Researcher: The target is a cupin domain-containing protein from an Armatimonadota bacterium, possibly one domain of it: MAKISIDSLVEFGDTFVRKNLADIPELQMNLVTLPAGQSLPAHNANSNVRLLVLQGELTVDVAGDMITLGVHEMADTTTGTPMQIMNKSAVDTAFLVIKTPNPES

The starting binder is: MSEEEEIEELRRRIAEAAAKSPEAKEIFERQSKNPAFRVFLRQVVEWLRQGLSLDEVVEIFEYLGLSKKFVLLLKAYAEAQR

Backbone model:
């Protein structure tokens, strides 16, 4: 696929929505939407993870360190690090989850 | 039992359950070499220690859409426990 329009893919449901954008051995990229006020279950990072906010605001707990990300801000963490992705804001949030290497490969 | 010992025991139990079918055995042999597999096992052990059942652990991974091949192996183990 030569061009991907992320705006056309952003879709909010009752809970988070996940759409795969890239799935090769070296890299997995997903577009994720998370409605206002919702959080994902805490878990350990299964690869080196980068989070990039496209709209809205995320709060991320990385091994007990709370980080707030606004539009075009990015955070990263390494494999095995406990993390929790949360939308503590009043706005629906869309972000990329970029993993290297692809943990599903 | 230490967390590390529980992880190795879980790995062994999953391997035993996977050995019962050629398809699951092949998946285990390929996927157990994936560096993400140990992260998966640790996550399972941690949730089990928090009191979740194997079925509840599977539900979380399926909800998140994470680790599909590893989840297939965990489901085989969960079925063997019934």
């Amino acid at each position: 696929m030569a061009k991907i329009s992320i705006d056309s893919l952003v879709e909010f449901g009752d809970t988070f929505v996940r759409k795969n954008l890239a799935d090769i051995p070296e890299l997995q990229m997903n577009l994720v939407t998370l409605p206002a006020g919702q959080s994902l279950p805490a878990h350990n990072a299964n690869s080196n993870v980068r989070l990039l906010v496209l709209q809205g605001e995320l709060t991320v707990d990385v091994a007990g360190d709370m980080i707030t990300l606004g539009v075009h801000e990015m955070a990263d963490t390494t494999t095995g690090t406990p993390m929790q992705i949360m939308n503590k804001s009043a706005v629906d949030t869309a972000f990329l989850v970029i993993k290297t290497p692809n943990p599903e490969s | 039992m230490s967390e590390e010992e529980e992880i190795e025991e879980l790995r062994r139990r999953i391997a035993e359950a996977a050995a019962k079918s050629p398809e699951a055995k092949e998946i285990f042999e390929r996927q157990s070499k994936n560096p993400a597999f140990r992260v998966f096992l640790r996550q399972v052990v941690e949730w089990l220690r928090q009191g979740l059942s194997l079925d509840e652990v599977v539900e979380i991974f399926e909800y998140l859409g994470l680790s599909k091949k590893f989840v297939l192996l965990l489901k085989a183990y969960a079925e063997a426990q019934r």

Modeller: All structures and outcomes here are computed predictions, not experimental measurements.

Researcher: The first trial changes the binder's L to F at position 64, in helix 4, where leucine packs against target L40 and P41. What happens?

Modeller: The substitution is predicted to impair binding, and no reliable pose emerges. The larger, rigid ring may not fit where leucine does.

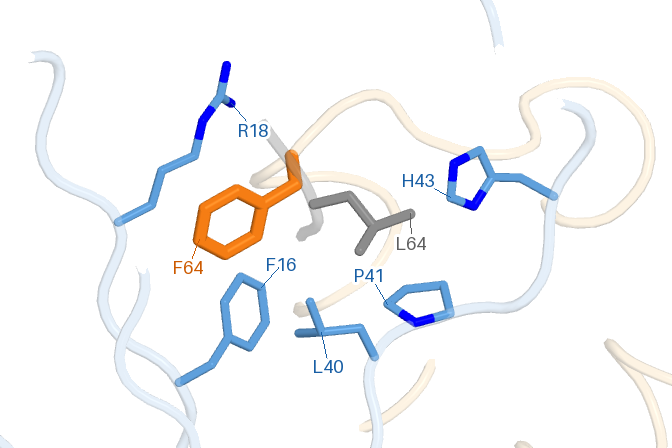
L to F at position 64 near target L40 and P41, with the old side chain gray, the new one orange and target residues blue. Here and below, any dashes link polar atoms that lie close in one sampled model; the text follows the consensus of the predictions, so the two can differ.

Researcher: What about Q to L at position 31, in helix 2? The glutamine only grazes target S105.

Modeller: This is computed to be highly favorable, and it becomes the working design. Leucine brushes target P103 and S105, too lightly to explain the gain, but its neighbors shift. Binder N34 now packs on target P103 and moves its hydrogen bond from that residue's backbone to that of N102. Binder A36 replaces V39 against target N46, while binder G65 loses its bond to target R18.

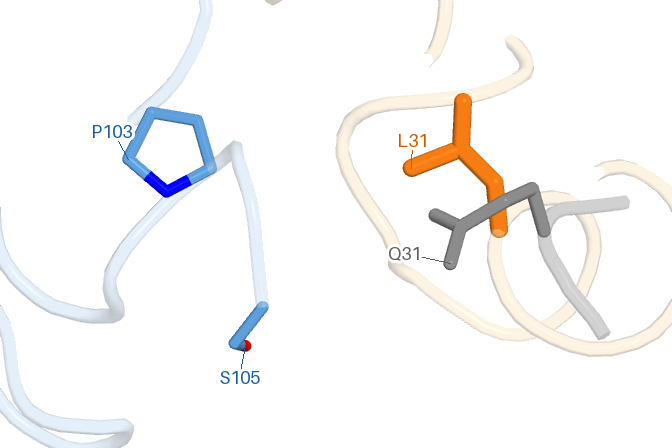
Q to L at position 31, with target P103 and S105.

Researcher: Next come V to Y at position 39 and L to I at position 64. The valine, in helix 3, lies loosely by target N44, A45, N46, T79 and G80. The leucine rests on target L40, P41 and H43.

Modeller: Together they are predicted to destabilize the complex greatly, leaving its arrangement uncertain. Tyrosine may be too bulky, or isoleucine may branch too near the backbone, but the effects cannot be separated.

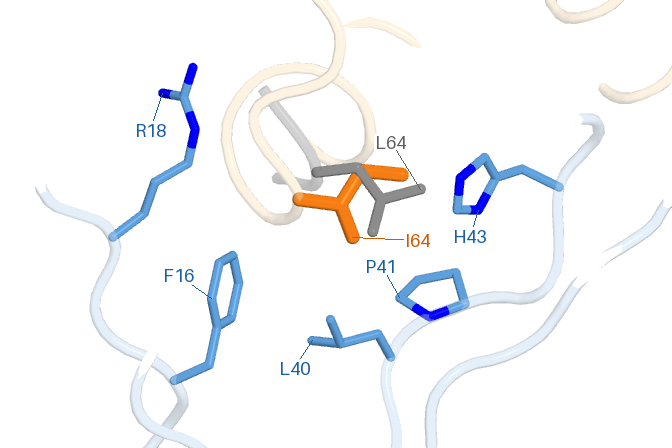
L to I at position 64, with target L40, P41 and H43.

Researcher: And L to F at position 66 with S to A at position 67, in the loop after helix 4? L66 packs on target H43, and its backbone hydrogen-bonds to target N46. S67 lies against target E104.

Modeller: The pair is computed to be very unfavorable, with no dependable binding mode. Either the added bulk or the missing hydroxyl could be responsible.

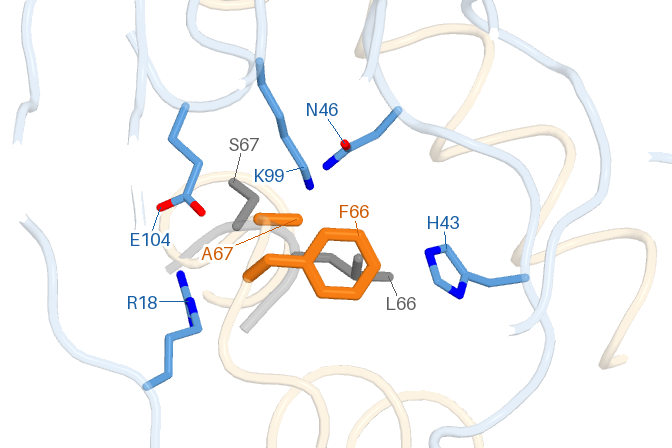
L to F at position 66 and S to A at position 67, with target H43, N46 and E104.

Researcher: Suppose helix 3 takes Q to T at position 43 and E to H at position 46. Both original residues hydrogen-bond to target N44, and the glutamine also binds its backbone and packs on target H43.

Modeller: Predicted binding is severely impaired, and the binder cannot be placed with confidence. Threonine is shorter and histidine less flexible, so they may fail to reproduce those bonds.

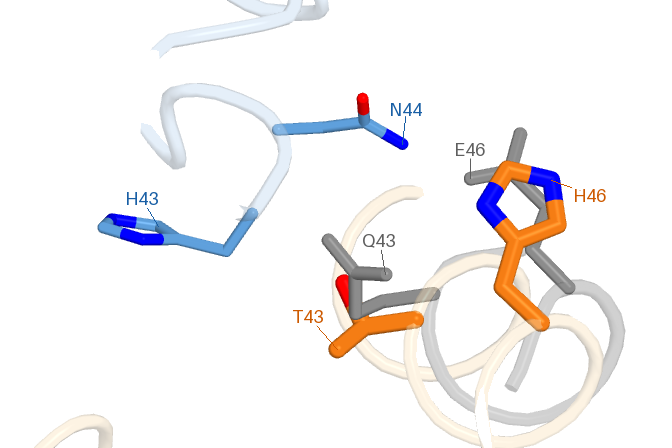
Q to T at position 43 and E to H at position 46, with target H43 and N44.

Researcher: How about W to N at position 47, in helix 3, with L to Q at position 66? Both old side chains lean on target H43.

Modeller: A large destabilization of the complex is predicted, again without a trustworthy pose. Both substitutions make the surroundings of that histidine more polar, probably removing useful nonpolar packing.

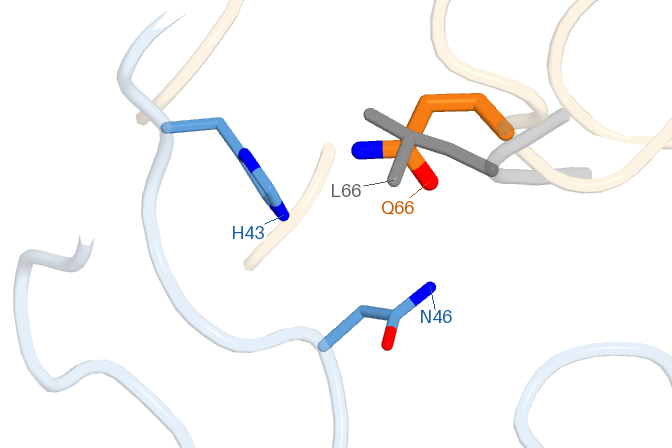
L to Q at position 66, laid onto the working design's pose, with target H43 and N46.

Researcher: What does E to I at position 3 do? This helix 1 glutamate has no lasting contact with the target.

Modeller: It is computed to be about neutral and is not kept. Isoleucine makes no persistent contact either.

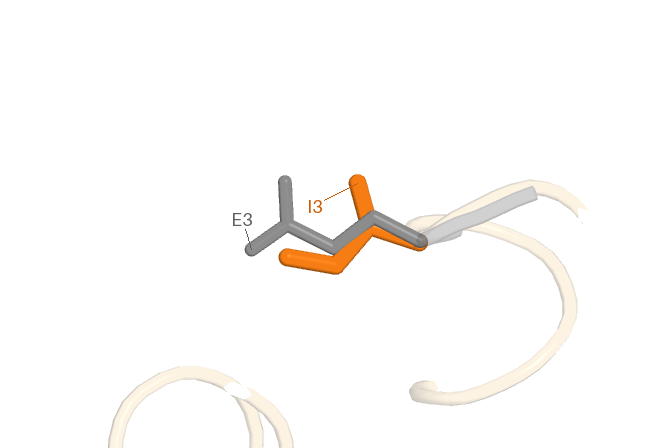
E to I at position 3, with no target residue close enough to draw.

Researcher: Then F to I at position 40, in helix 3, where the ring packs against target N46?

Modeller: That is predicted to impair binding sharply. Isoleucine hardly reaches the asparagine, so it seems to give up the packing without offering another interaction.

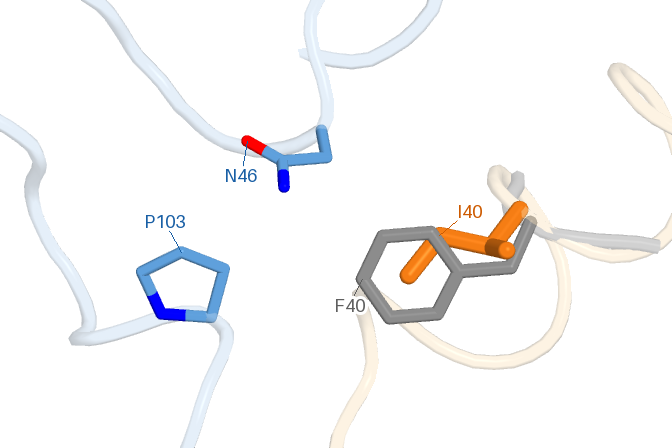
F to I at position 40, with target N46 and P103.

Researcher: What of L to I at position 66, where leucine has its packing on target H43 and its backbone bond to target N46?

Modeller: The substitution is computed to be unfavorable. Isoleucine still meets H43, and binder V39 gains packing on target N46, but the backbone bond disappears. Branching nearer the main chain may alter the loop's shape.

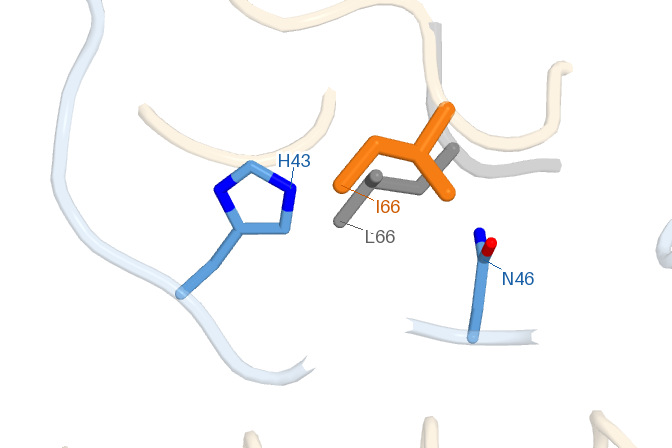
L to I at position 66, with target H43 and N46.

Researcher: And L to A at position 66, starting from those same contacts?

Modeller: Alanine is predicted to destabilize the complex strongly, and no convincing pose remains. A methyl group is probably too small to cover target H43.

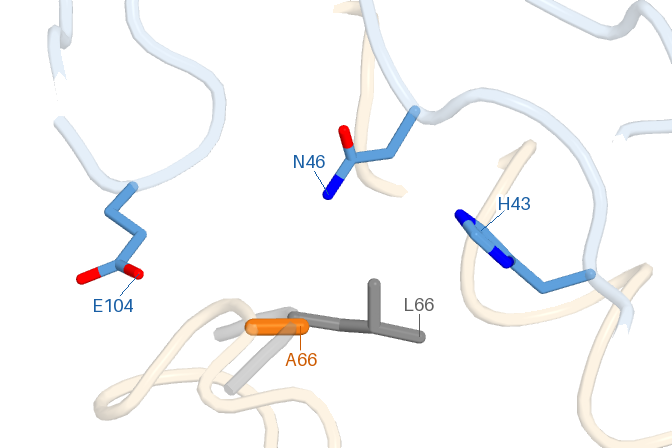
L to A at position 66, with target H43, N46 and E104.

Researcher: Now helix 3 takes P to R at position 35 and F to N at position 40. The proline has no regular target contact, while the phenylalanine rests on target N46.

Modeller: Binding is predicted to improve greatly, and both substitutions join the working design. Binder N40 hydrogen-bonds to target N46, while R35 skims target N48, T79 and P101. Binder L31, N34 and V39 gain packing on target E104, S105 and N46, respectively. Pairing one amide with another plausibly offers what isoleucine cannot, though arginine may also contribute.

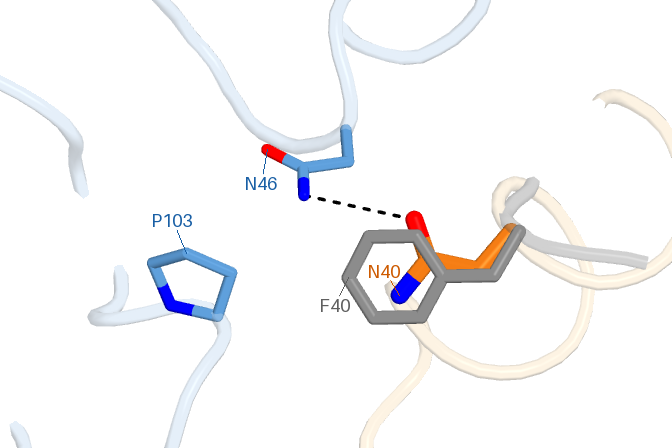
F to N at position 40, with target N46 and P103.

Researcher: What follows from S to L at position 67? The serine now hydrogen-bonds to target E104.

Modeller: The result is computed to be very unfavorable. Leucine packs on E104 but has no hydroxyl to bond with it. The loop also appears to shift: binder L66 leaves target H43 for R18, and binder G65 replaces Y63 in bonding to that arginine.

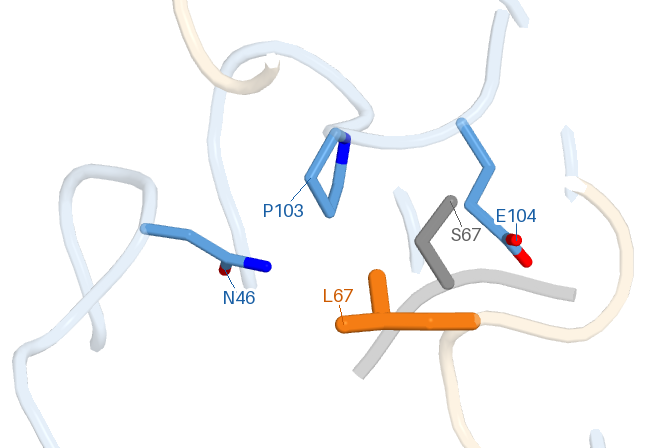
S to L at position 67, with target N46, P103 and E104.

Researcher: Consider E to H at position 46 with E to D at position 62. The former glutamate hydrogen-bonds to target N44, and the latter, in helix 4, just brushes target R18.

Modeller: These are predicted to destabilize the complex. Histidine only grazes N44, and binder Q43 loses its bond to that side chain too. Aspartate keeps the faint R18 contact, so the losses at N44 are the likelier cause.

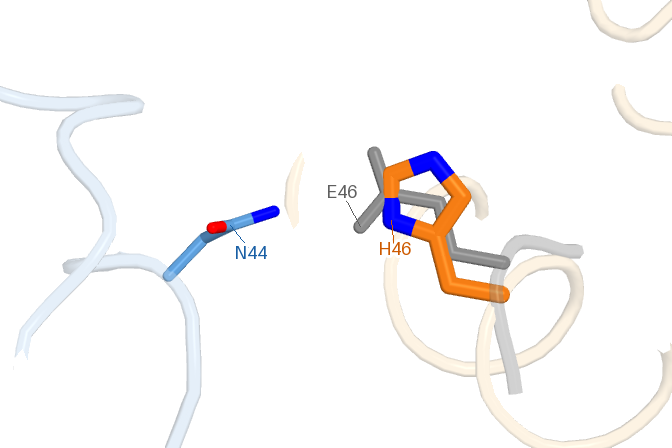
E to H at position 46, with target N44.

Researcher: How do Q to S at position 43 and L to Q at position 64 fare? Q43 packs on target H43 and bonds to the side chain and backbone of target N44. L64 packs on target P41 and H43, its backbone bonding to target R18.

Modeller: They are predicted to impair binding heavily. Serine bonds to the N44 side chain but loses the backbone bond and H43 packing. Q64 keeps leucine's contacts and adds a bond to the P41 backbone, while binder Y63 loses its bond to R18. The extra bond apparently cannot offset serine's short reach or the added polarity at 64.

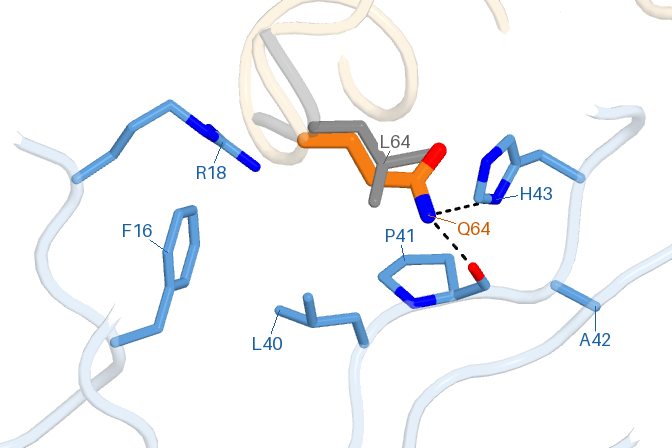
Q replacing L at position 64, with target R18, P41 and H43.

Researcher: What about L to F at position 66 alone? Leucine still packs on target H43 and bonds to target N46 through its backbone.

Modeller: This is computed to be strongly unfavorable. The ring reaches H43, but the N46 bond is lost, and binder S67 bonds to target E104 through its backbone instead of its hydroxyl. The loop seems tuned to leucine's shape.

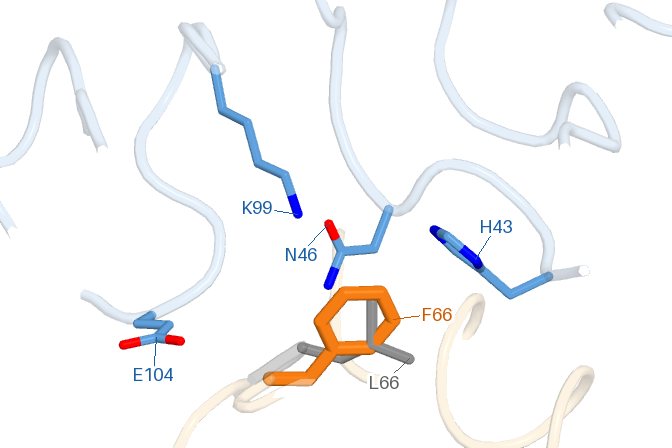
L to F at position 66, with target H43, N46 and E104.

Researcher: And E to I at position 3 with I to M at position 60? E3 has no stable target contact, while I60, in helix 4, packs on target P41.

Modeller: The pair is predicted to stabilize the complex, and both are kept. I3 remains out of contact, M60 packs on P41, and binder L64 loses its backbone bond to target R18. Since position 3 is neutral in the earlier design, flexible methionine is the likelier contributor, though the contacts do not explain the gain.

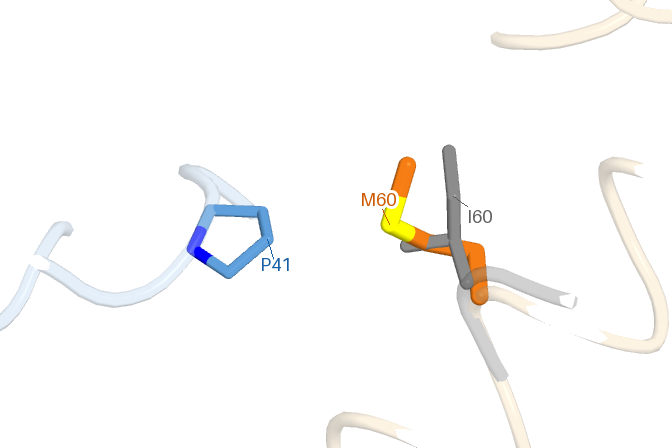
I to M at position 60, with target P41.

Researcher: Which design is best overall?

Modeller: This one, carrying I3, L31, R35, N40 and M60, has a confidently modelled interface and is predicted to bind far better than the start: MSIEEEIEELRRRIAEAAAKSPEAKEIFERLSKNRAFRVNLRQVVEWLRQGLSLDEVVEMFEYLGLSKKFVLLLKAYAEAQR

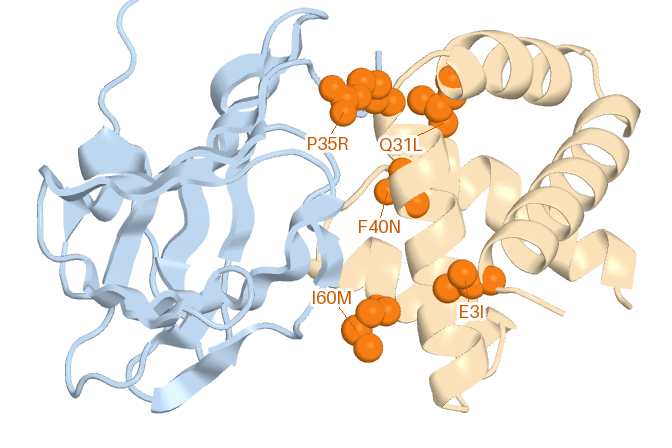
The final complex, with the target pale blue, the binder pale orange and side chains differing from the start as orange spheres.

Researcher: What does this target want from a binder?

Modeller: The predictions favor nonpolar packing around target P41 and H43, supplied by binder W47, M60, Y63, L64 and L66. Leucine is preferred at 64 and especially 66, where larger, smaller and differently branched replacements all fare worse.

Beside that patch, they favor polar side chains with the right reach: binder Q43 and E46 for target N44, N40 (introduced with R35) for target N46, and S67 for target E104. Target residues 102 to 105 are also held by binder L31, N34 and the backbones of K68 and K69.

They disfavor aromatic rings at 64 or 66, isoleucine at 40 and leucine at 67. Judging from paired substitutions, shortening 43 and placing histidine at 46 are also best avoided.